# Fitting an antibody to the acidic edge of an FHA domain

Burying an acidic side chain costs it its water, and a binder must repay that cost with charge or hydrogen bonds. This site, on an FHA domain-containing protein from Gemmatimonas, mixes such acids with nonpolar patches and exposed backbone. The binder is an antibody Fv. All structures and binding effects here are predictions from computer-built interfaces, not measurements.

Target: MVEGHALRFSVPAEGTLQFLPGRLEIGAGLDAGREIRFVRVDGPNGIEVTFGRAEGELYRHIQLRDKTVSRSHARLQWRDQVWYLQNLSHTNPVVHNGVEMAGDAVQPLADGDSLEMGEVLFTFRSR

Starting binder: VH: EVQLQQSGPELVKPGASVKMSCKASGYDFTPQNAHWVKQKPGQGLEWIGYINFLKDSTKYNEKFKGKATLTSDKSSSTAYMELSSLTSEDSAVYYCARGYPLDYWGQGTLVTVSA VL: DIVMTQSPATLSVTPGDRVSLSCRASQSVGFRLHWYRQKSHESPRLLIKYGSTLESGIPSRFSGSGSGSDFTLSINSVEPEDVGVYYCQNYKPGLTTFGSGTKLEIK

This is the structural model for those sequences.
């Protein structure tokens, strides 16, 4: 999956990728009408997914090619059965429910939340 | 779910101040600004400003700087607006609203400034 | 400073009519435009967010279109309960502006 689309897999087996709860629906921008699902991949800082214009690891990074998106824009971290959103862009901060996220602020995501990364609009769904 | 309950109507004299409240209740609360909106009788909506409960920071429409003062009490989930130096031009319904876009609205507080 | 101009100021219709309400911004607002309806003696209610996304619980006869500086709210078959004043709203972080409103009334 190059652009963060969900992968189609055969019947699950040991070592097969597993999807976590939640998705982002894209409502504006180059990828409008698509959705992003998240794959469970443990790492040194737990389960996280980064977003940005830069390339990144398969299943751990969602590349957004819109030029208004920072190379390193946002991070989602899964803990305590909640996705936590963190802003990584100082020049073009994530907008969460209409509020620009300051610095490295961290906020929990709830069903129906809006996220903006530049001119890309997302809606978070908990299922 | 989320309800925004505003304080009751106010009848006040010119030159006085009034402080109104907007109490939020609900269980799935996101970090959203509390907005205030003015509507004079038979007229449109005019944004006053917002307060951010998490940062305890405010932003005002320039027209209302010096007229409106926004404060909050995070522990009771209540936003407050104080209007100072009241004139007849301040007679209006004042709404509080939450979210972006504003998907939760209080019932409004009627302020009547009468000589 | 962004000026939001709504037209027409008043629209008188018959139930069942298809109507379109216009909102024009003095400069581009991208997708950051929302629509509200205010019925008489009620608080405003969000109808459409981000130009075209229907708010939960709003009937499908409502739709929104446009981007940038020209936006349209459409009702494909007006019902009597749709009477009220419709407002567009631009919101950028730190700045928000309501349009002048369009009053929808039944003949």
């Amino acid at each position: 999956m190059v652009e963060g689309h969900a992968l189609r897999f055969s019947v699950p087996a040991e070592g097969t990728l597993q999807f976590l709860p939640g998705r982002l629906e894209i409502g504006a921008g180059l990828d409008a009408g698509r959705e992003i699902r998240f794959v469970r991949v443990d790492g040194p800082n737990g389960i996280e997914v980064t977003f940005g214009r830069a390339e990144g690891e398969l299943y751990r990074h969602i590349q957004l090619r819109d030029k208004t998106v920072s190379r390193s824009h946002a991070r989602l971290q899964w803990r305590d059965q909640v996705w936590y959103l963190q802003n990584l862009s100082h020049t073009n901060p994530v907008v969460h429910n209409g509020v620009e996220m300051a610095g490295d602020a961290v906020q929990p995501l709830a069903d129906g939340d809006s996220l903006e990364m530049g001119e890309v609009l997302f809606t978070f769904r908990s299922r | 779910e989320v309800q925004l309950q505003q304080s009751g109507p106010e009848l006040v004299k010119p030159g006085a101040s009034v402080k109104m409240s907007c109490k939020a209740s609900g269980y799935d609360f996101t970090p959203q600004n509390a907005h205030w909106v003015k509507q004079k009788p038979g007229q449109g909506l005019e944004w006053i400003g917002y307060i951010n409960f998490l940062k305890d920071s405010t932003k005002y429409n320039e027209k209302f700087k010096g007229k409106a003062t926004l404060t909050s009490d995070k522990s009771s989930s209540t936003a407050y607006m104080e209007l100072s130096s009241l004139t007849s031009e301040d007679s209006a319904v004042y709404y509080c609203a939450r979210g972006y876009p504003l998907d939760y609205w209080g019932q409004g507080t009627l302020v009547t400034v009468s000589a | 400073d962004i000026v939001m101009t709504q037209s027409p100021a008043t629209l008188s219709v018959t139930p069942g009519d298809r109507v379109s309400l216009s909102c024009r911004a003095s400069q581009s607002v991208g997708f950051r435009l929302h629509w509200y309806r205010q019925k008489s003696h009620e608080s405003p209610r969000l109808l459409i967010k981000y130009g075209s996304t229907l708010e939960s619980g709003i009937p499908s006869r409502f739709s929104g279109s446009g981007s940038g500086s020209d936006f349209t709210l459409s009702i494909n078959s007006v019902e009597p309960e749709d009477v009220g004043v419709y407002y567009c709203q631009n919101y950028k972080p730190g700045l928000t502006t309501f349009g002048s409103g369009t009053k929808l009334e039944i003949k």

H: and L: mark the heavy and light chains, each numbered sequentially; target residues have no prefix. Initially, the light chain faces E116, E119 and L121, while the heavy chain meets the loop from N97 to E100. Each candidate is built on the running best and compared with it.

## G to D at position L:30, Y to F at position L:50

L:G30 grazes E119, and L:Y50 rests against L121. With these replacements, predicted affinity falls sharply. No reliable pose emerges. An aspartate may repel E119, though the lost tyrosine hydroxyl could also matter.

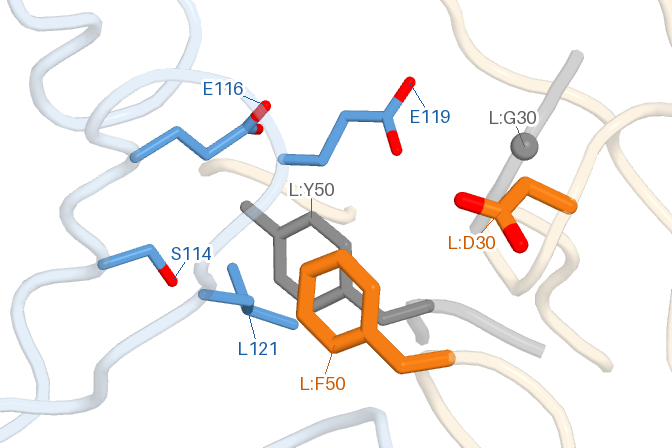
L:G30D and L:Y50F near S114, E116, E119 and L121, with old side chains gray, new ones orange and target residues blue. Only one of the repeated predictions is pictured each time, with dashes for its possible hydrogen bonds; some don't hold up in repeat predictions, and the text doesn't count them.

## F to V at position L:31, Y to S at position L:91

L:F31 lies against A28, E116, E119 and L121, while L:Y91 has no lasting contact. This candidate is predicted to bind much worse. Its placement is uncertain, but valine is probably too short to cover the ring's patch.

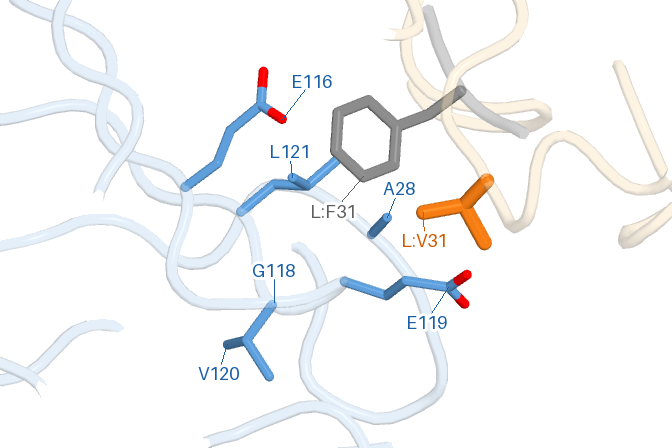
L:F31V beside A28, E116, E119 and L121.

## D to Y at position H:28, G to W at position L:30

H:D28 makes no consistent contact, and L:G30 only brushes E119. The candidate is dropped, with weaker predicted binding. The model cannot place it reliably; tryptophan may be too bulky beside E119.

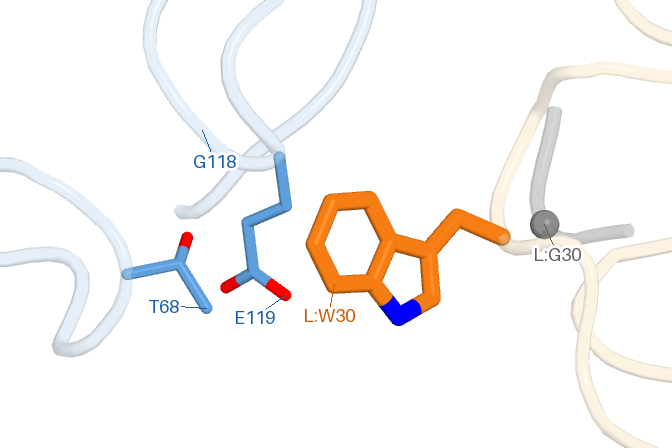
L:G30W near T68, G118 and E119.

## P to L at position H:31, R to L at position L:32

H:P31 skims V99. L:R32 forms salt bridges with E116 and E119 and hydrogen-bonds to the G118 backbone. Computed affinity turns out far lower, with no dependable pose. Leucine can supply neither charge nor side-chain hydrogen bonds, so losing the arginine is the likelier cause.

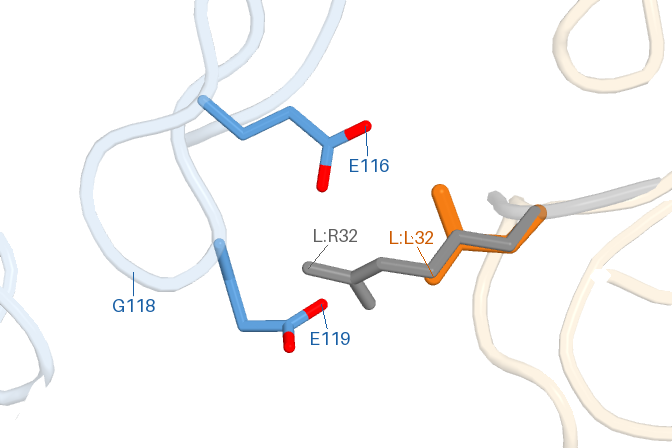
L:R32L, laid onto the earlier design's pose, beside E116, G118 and E119.

## G to R at position H:99, Y to E at position H:100

In CDR-H3, H:G99 has no regular partner, and H:Y100 leans on N97 and G98. When both are replaced, predicted binding goes up, and this candidate becomes the running best.

H:R99 forms a salt bridge with D113, while H:E100 keeps the contacts with N97 and G98. The pose shifts, bringing H:Y50 against V99 and letting L:Y91 touch and hydrogen-bond to E116. Pairing another target acid plausibly helps, but the replacements cannot be credited separately.

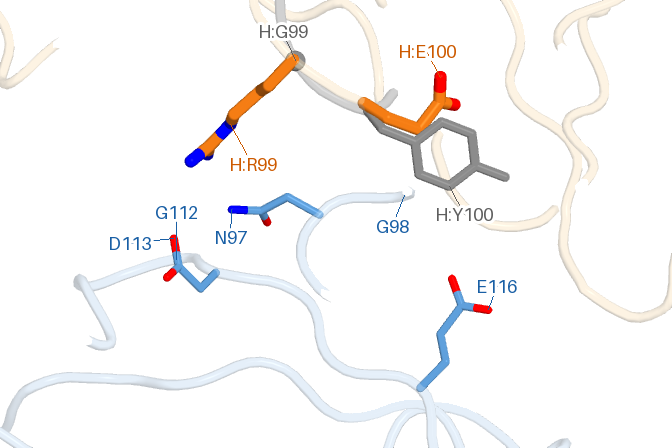
H:G99R and H:Y100E among N97, G98, G112, D113 and E116.

## R to Q at position L:32, Y to I at position L:50

L:R32 holds E116, E119 and G118. L:Y50 now hydrogen-bonds to S114 and lies against it and L121. These replacements bring a steep fall in predicted affinity. No trustworthy pose results, perhaps because glutamine lacks the charge and isoleucine lacks both ring and hydroxyl.

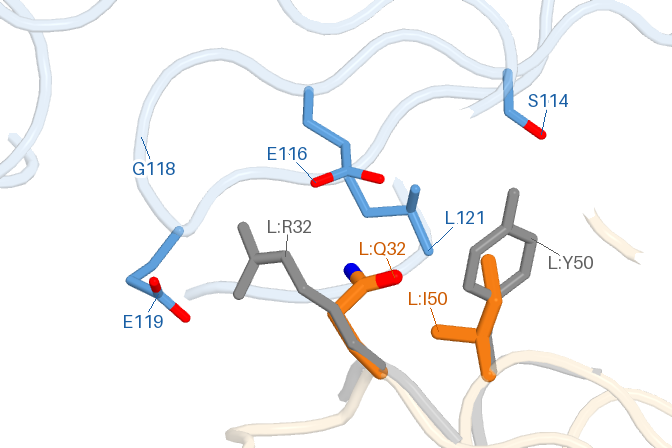
L:R32Q and L:Y50I, laid onto the earlier design's pose, near S114, E116, E119 and L121.

## R to H at position L:32, Y to F at position L:91

Both original residues engage E116; L:R32 also reaches E119 and G118, and L:Y91 touches G98. This candidate is expected to bind worse.

In a shifted pose, L:H32 hydrogen-bonds to E116 without salt bridges, L:F91 only grazes G98, and H:Y50 leaves V99. A shorter, mostly neutral histidine and a ring without a hydroxyl probably serve these acids less well.

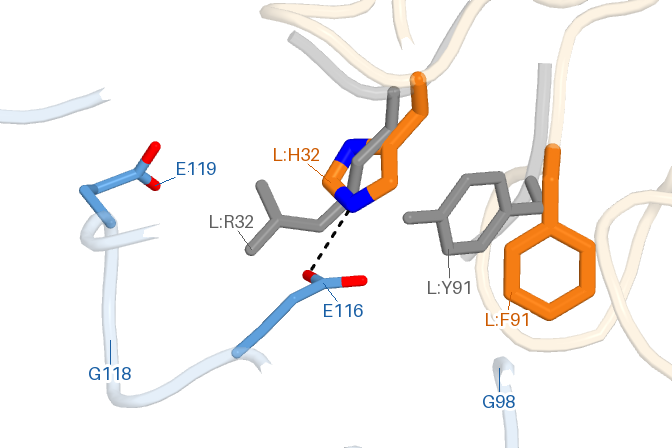
L:R32H and L:Y91F around G98, E116, G118 and E119.

## P to H at position H:31, Q to F at position H:32

Neither CDR-H1 residue has a persistent contact in the running best. The candidate is a keeper, with stronger predicted binding, and becomes the running best.

H:H31 settles against A110 and D113, hydrogen-bonding to the latter, and H:F32 covers N97. H:R99 trades its D113 salt bridge for hydrogen bonds to N97 and S114. Together, the rings seem to extend the interface while still giving D113 a partner.

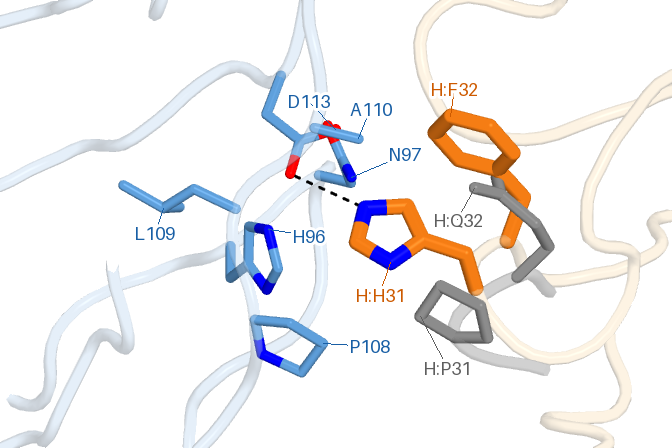
H:P31H and H:Q32F near N97, A110 and D113.

## F to Y at position H:32, Y to E at position L:91

H:F32 covers N97, while L:Y91 touches G98 and hydrogen-bonds to E116. Modelled affinity after these replacements is much lower.

H:Y32 hardly reaches N97, L:E91 has no stable contact, and H:H31 loses A110 and D113. The glutamate may be repelled by E116, and the added hydroxyl may unsettle CDR-H1.

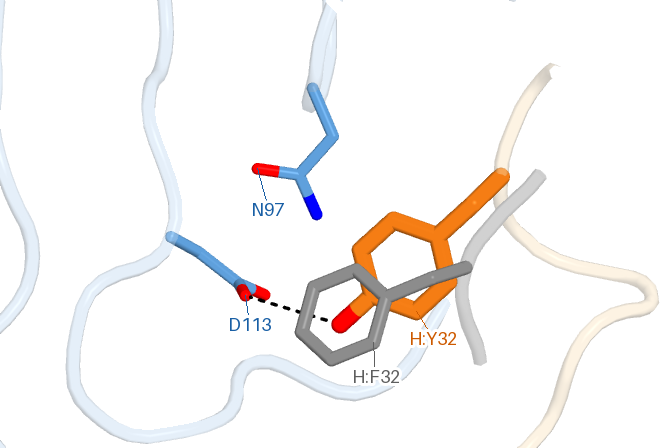
H:F32Y beside N97 and D113.

## L to M at position H:54, G to S at position L:30

H:L54 just reaches Q107, and L:G30 just reaches E119. With both replacements applied, predicted binding rises, giving a new running best.

H:M54 nestles against H96 and Q107, and L:S30 hydrogen-bonds to E119. Flexible methionine probably reaches where branched leucine cannot. Serine offers a small, neutral donor where earlier candidates put charge or bulk. Either or both could explain the gain.

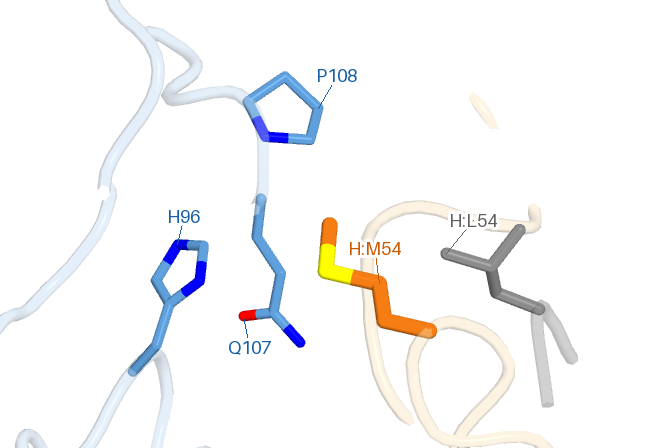
H:L54M near H96, Q107 and P108.

## H to K at position H:31, F to H at position L:31

H:H31 now spans P108, L109, A110 and D113, with its hydrogen bond to D113. L:F31 covers A28, E116, E119 and L121. Through these replacements, predicted affinity drops greatly.

H:K31 merely brushes P108. L:H31 gains a hydrogen bond to the E119 backbone but leaves E116. L:R32 loses its E119 salt bridge, and L:Y91 no longer lies against E116. Shape appears to matter here more than added charge or polarity.

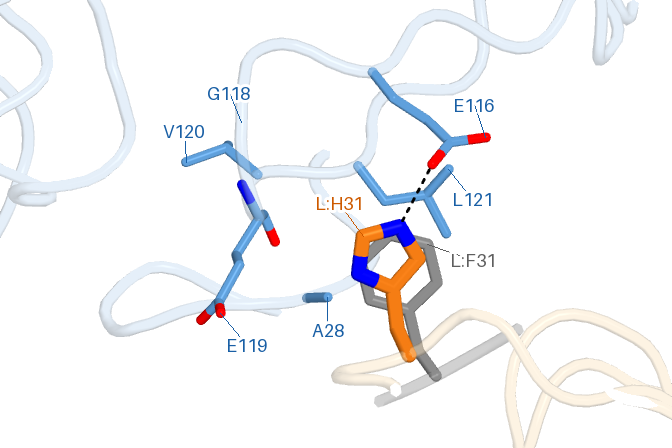
L:F31H beside A28, E116, E119 and L121.

## F to Q at position H:32, Y to Q at position L:50

H:F32 rests on N97, and L:Y50 engages S114 and L121. This candidate is predicted to bind far more weakly.

H:Q32 finds no lasting partner, and L:Q50 keeps only L121. H:R99 regains its D113 salt bridge, but H:H31 loses L109, A110 and its hydrogen bond to D113. The salt bridge apparently cannot make up for the contacts lost with the rings.

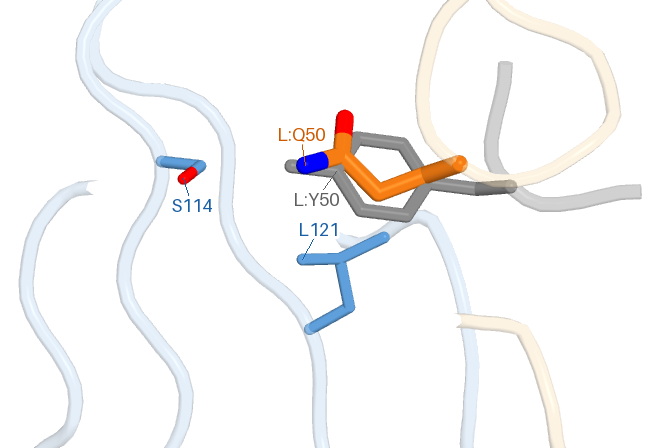
L:Y50Q beside S114 and L121.

## N to K at position H:52, R to Y at position H:99

H:N52 sits against V99. H:R99 hydrogen-bonds to N97, S114 and the G112 backbone. The candidate is set aside, with much poorer predicted binding.

H:K52 still meets V99, but H:Y99 lies against N97 and G98 without those hydrogen bonds. H:H31 loses P108, H:F32 loses N97, and H:E100 loses G98. The tyrosine may crowd its neighbours while failing to replace arginine's spread of donors.

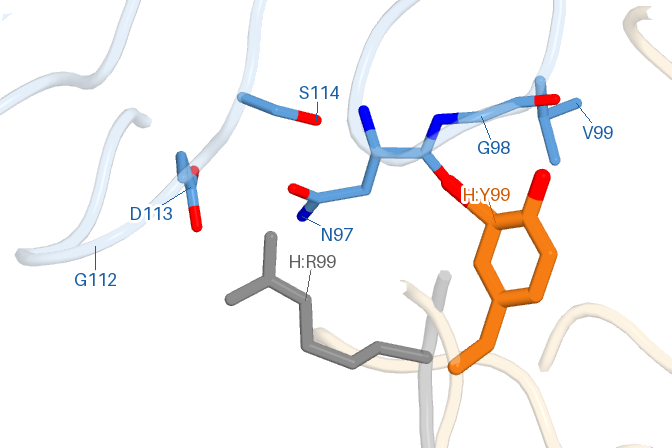
H:R99Y among N97, G98, G112 and S114.

## E to I at position H:100, R to H at position L:32

H:E100 touches N97 and G98, and L:R32 bridges E116 and E119. Predicted affinity comes out far lower, and the pose is unresolved. Histidine probably again falls short of arginine, leaving the isoleucine's own effect unknown.

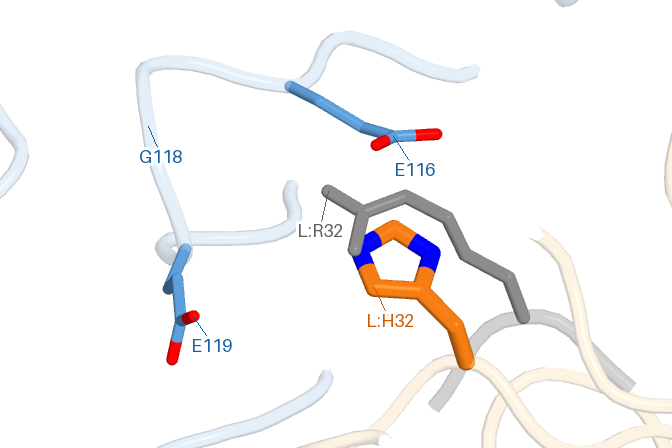
L:R32H near E116, G118 and E119.

## R to S at position H:99, E to D at position H:100

H:R99 bonds to N97, G112 and S114, while H:E100 lies along N97 and G98. If both are shortened, expected binding goes down.

The pose shifts: H:S99 hydrogen-bonds to the N97 backbone, and H:D100 pairs with G98 backbone to backbone. H:N33 and H:N52 gain hydrogen bonds to the G98 and E100 backbones, and H:M54 meets M101. However, H:H31 loses L109, A110 and its D113 bond. The new contacts seem not to repay those lost.

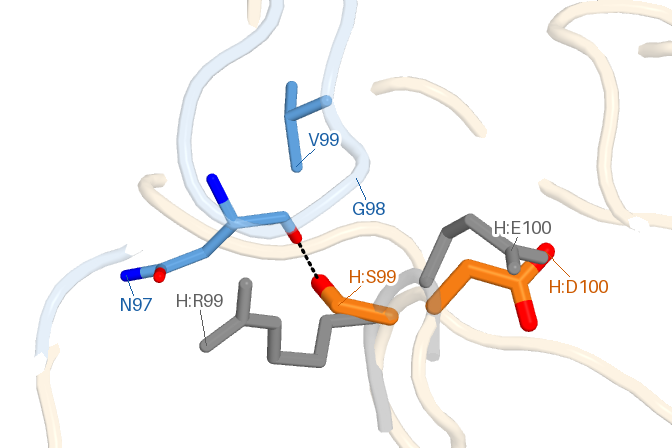
H:R99S and H:E100D near N97, G98 and V99, with the old binder laid onto the new pose.

## Y to L at position H:50, Y to N at position L:91

H:Y50 leans on V99, and L:Y91 touches and hydrogen-bonds to E116. These replacements lower modelled affinity substantially.

Neither new residue keeps a stable contact, probably for lack of reach. H:R99 settles against N97, while H:H31 again loses L109, A110 and its D113 bond, an indirect effect the contacts do not explain.

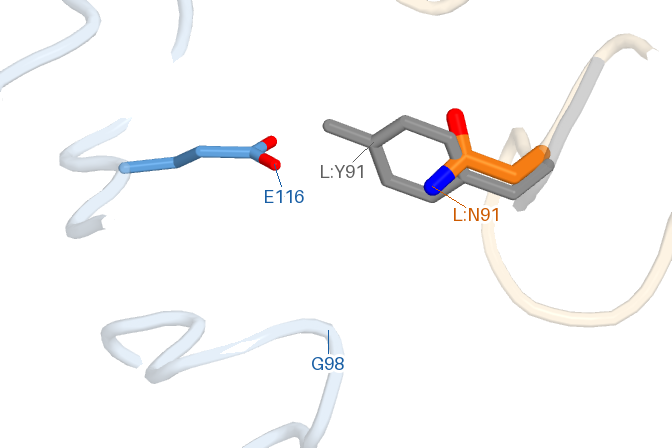
L:Y91N near G98 and E116.

## S to G at position L:30, Y to S at position L:50

L:S30 hydrogen-bonds to E119, and L:Y50 engages S114 and L121. This candidate is predicted to bind much less tightly.

L:G30 only skims E119, L:S50 scarcely reaches L121, and H:R99 loses its N97 hydrogen bond. Earlier running bests tolerated L:G30, so the missing tyrosine is the stronger suspect.

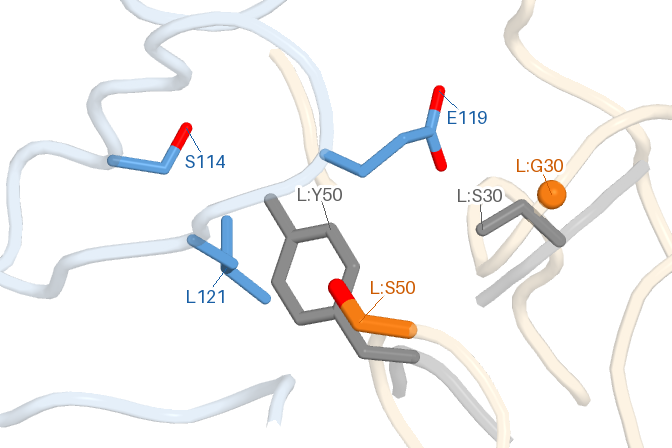
L:Y50S and L:S30G near S114, E119 and L121.

## The overall best design

The overall best carries H:P31H, H:Q32F, H:L54M, H:G99R, H:Y100E and L:G30S. It has a confidently modelled interface and is predicted to bind far better than the start.

Final binder: VH: EVQLQQSGPELVKPGASVKMSCKASGYDFTHFNAHWVKQKPGQGLEWIGYINFMKDSTKYNEKFKGKATLTSDKSSSTAYMELSSLTSEDSAVYYCARREPLDYWGQGTLVTVSA VL: DIVMTQSPATLSVTPGDRVSLSCRASQSVSFRLHWYRQKSHESPRLLIKYGSTLESGIPSRFSGSGSGSDFTLSINSVEPEDVGVYYCQNYKPGLTTFGSGTKLEIK

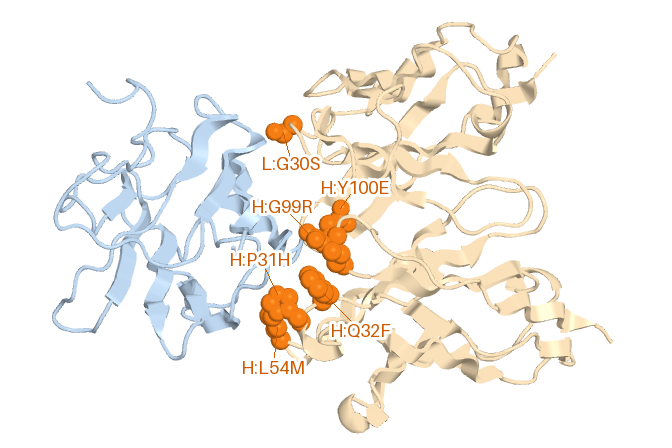
The whole final complex, with the target pale blue, the binder pale orange and side chains that differ from the start as orange spheres.

## What this target wants

Because replacements came in pairs, these preferences are inferences. On the light chain, the predictions favor surrounding E116 and E119 with hydrogen-bond donors: long, charged arginine at L:32, tyrosine at L:91 and small serine at L:30. They favor aromatic cover for L121, from phenylalanine at L:31 and from tyrosine at L:50, which also bonds to S114.

On the heavy chain, they favor arginine at H:99 for N97, G112 and S114, histidine at H:31 for P108 through A110 and D113, phenylalanine at H:32 for N97, and flexible methionine at H:54 for H96 and Q107. H:Y50 and H:N52 meet V99. H:E100 lies along N97 and G98, though its charge has no demonstrated role. H:K55 and L:P93, never varied, contact the target's E100.

The predictions argue against acids at L:30 or L:91, bulk at L:30, shrinking the contacting aromatics and replacing either key arginine. They also caution against pursuing a new hydrogen bond or salt bridge at the expense of neighbouring contacts, especially those of H:H31.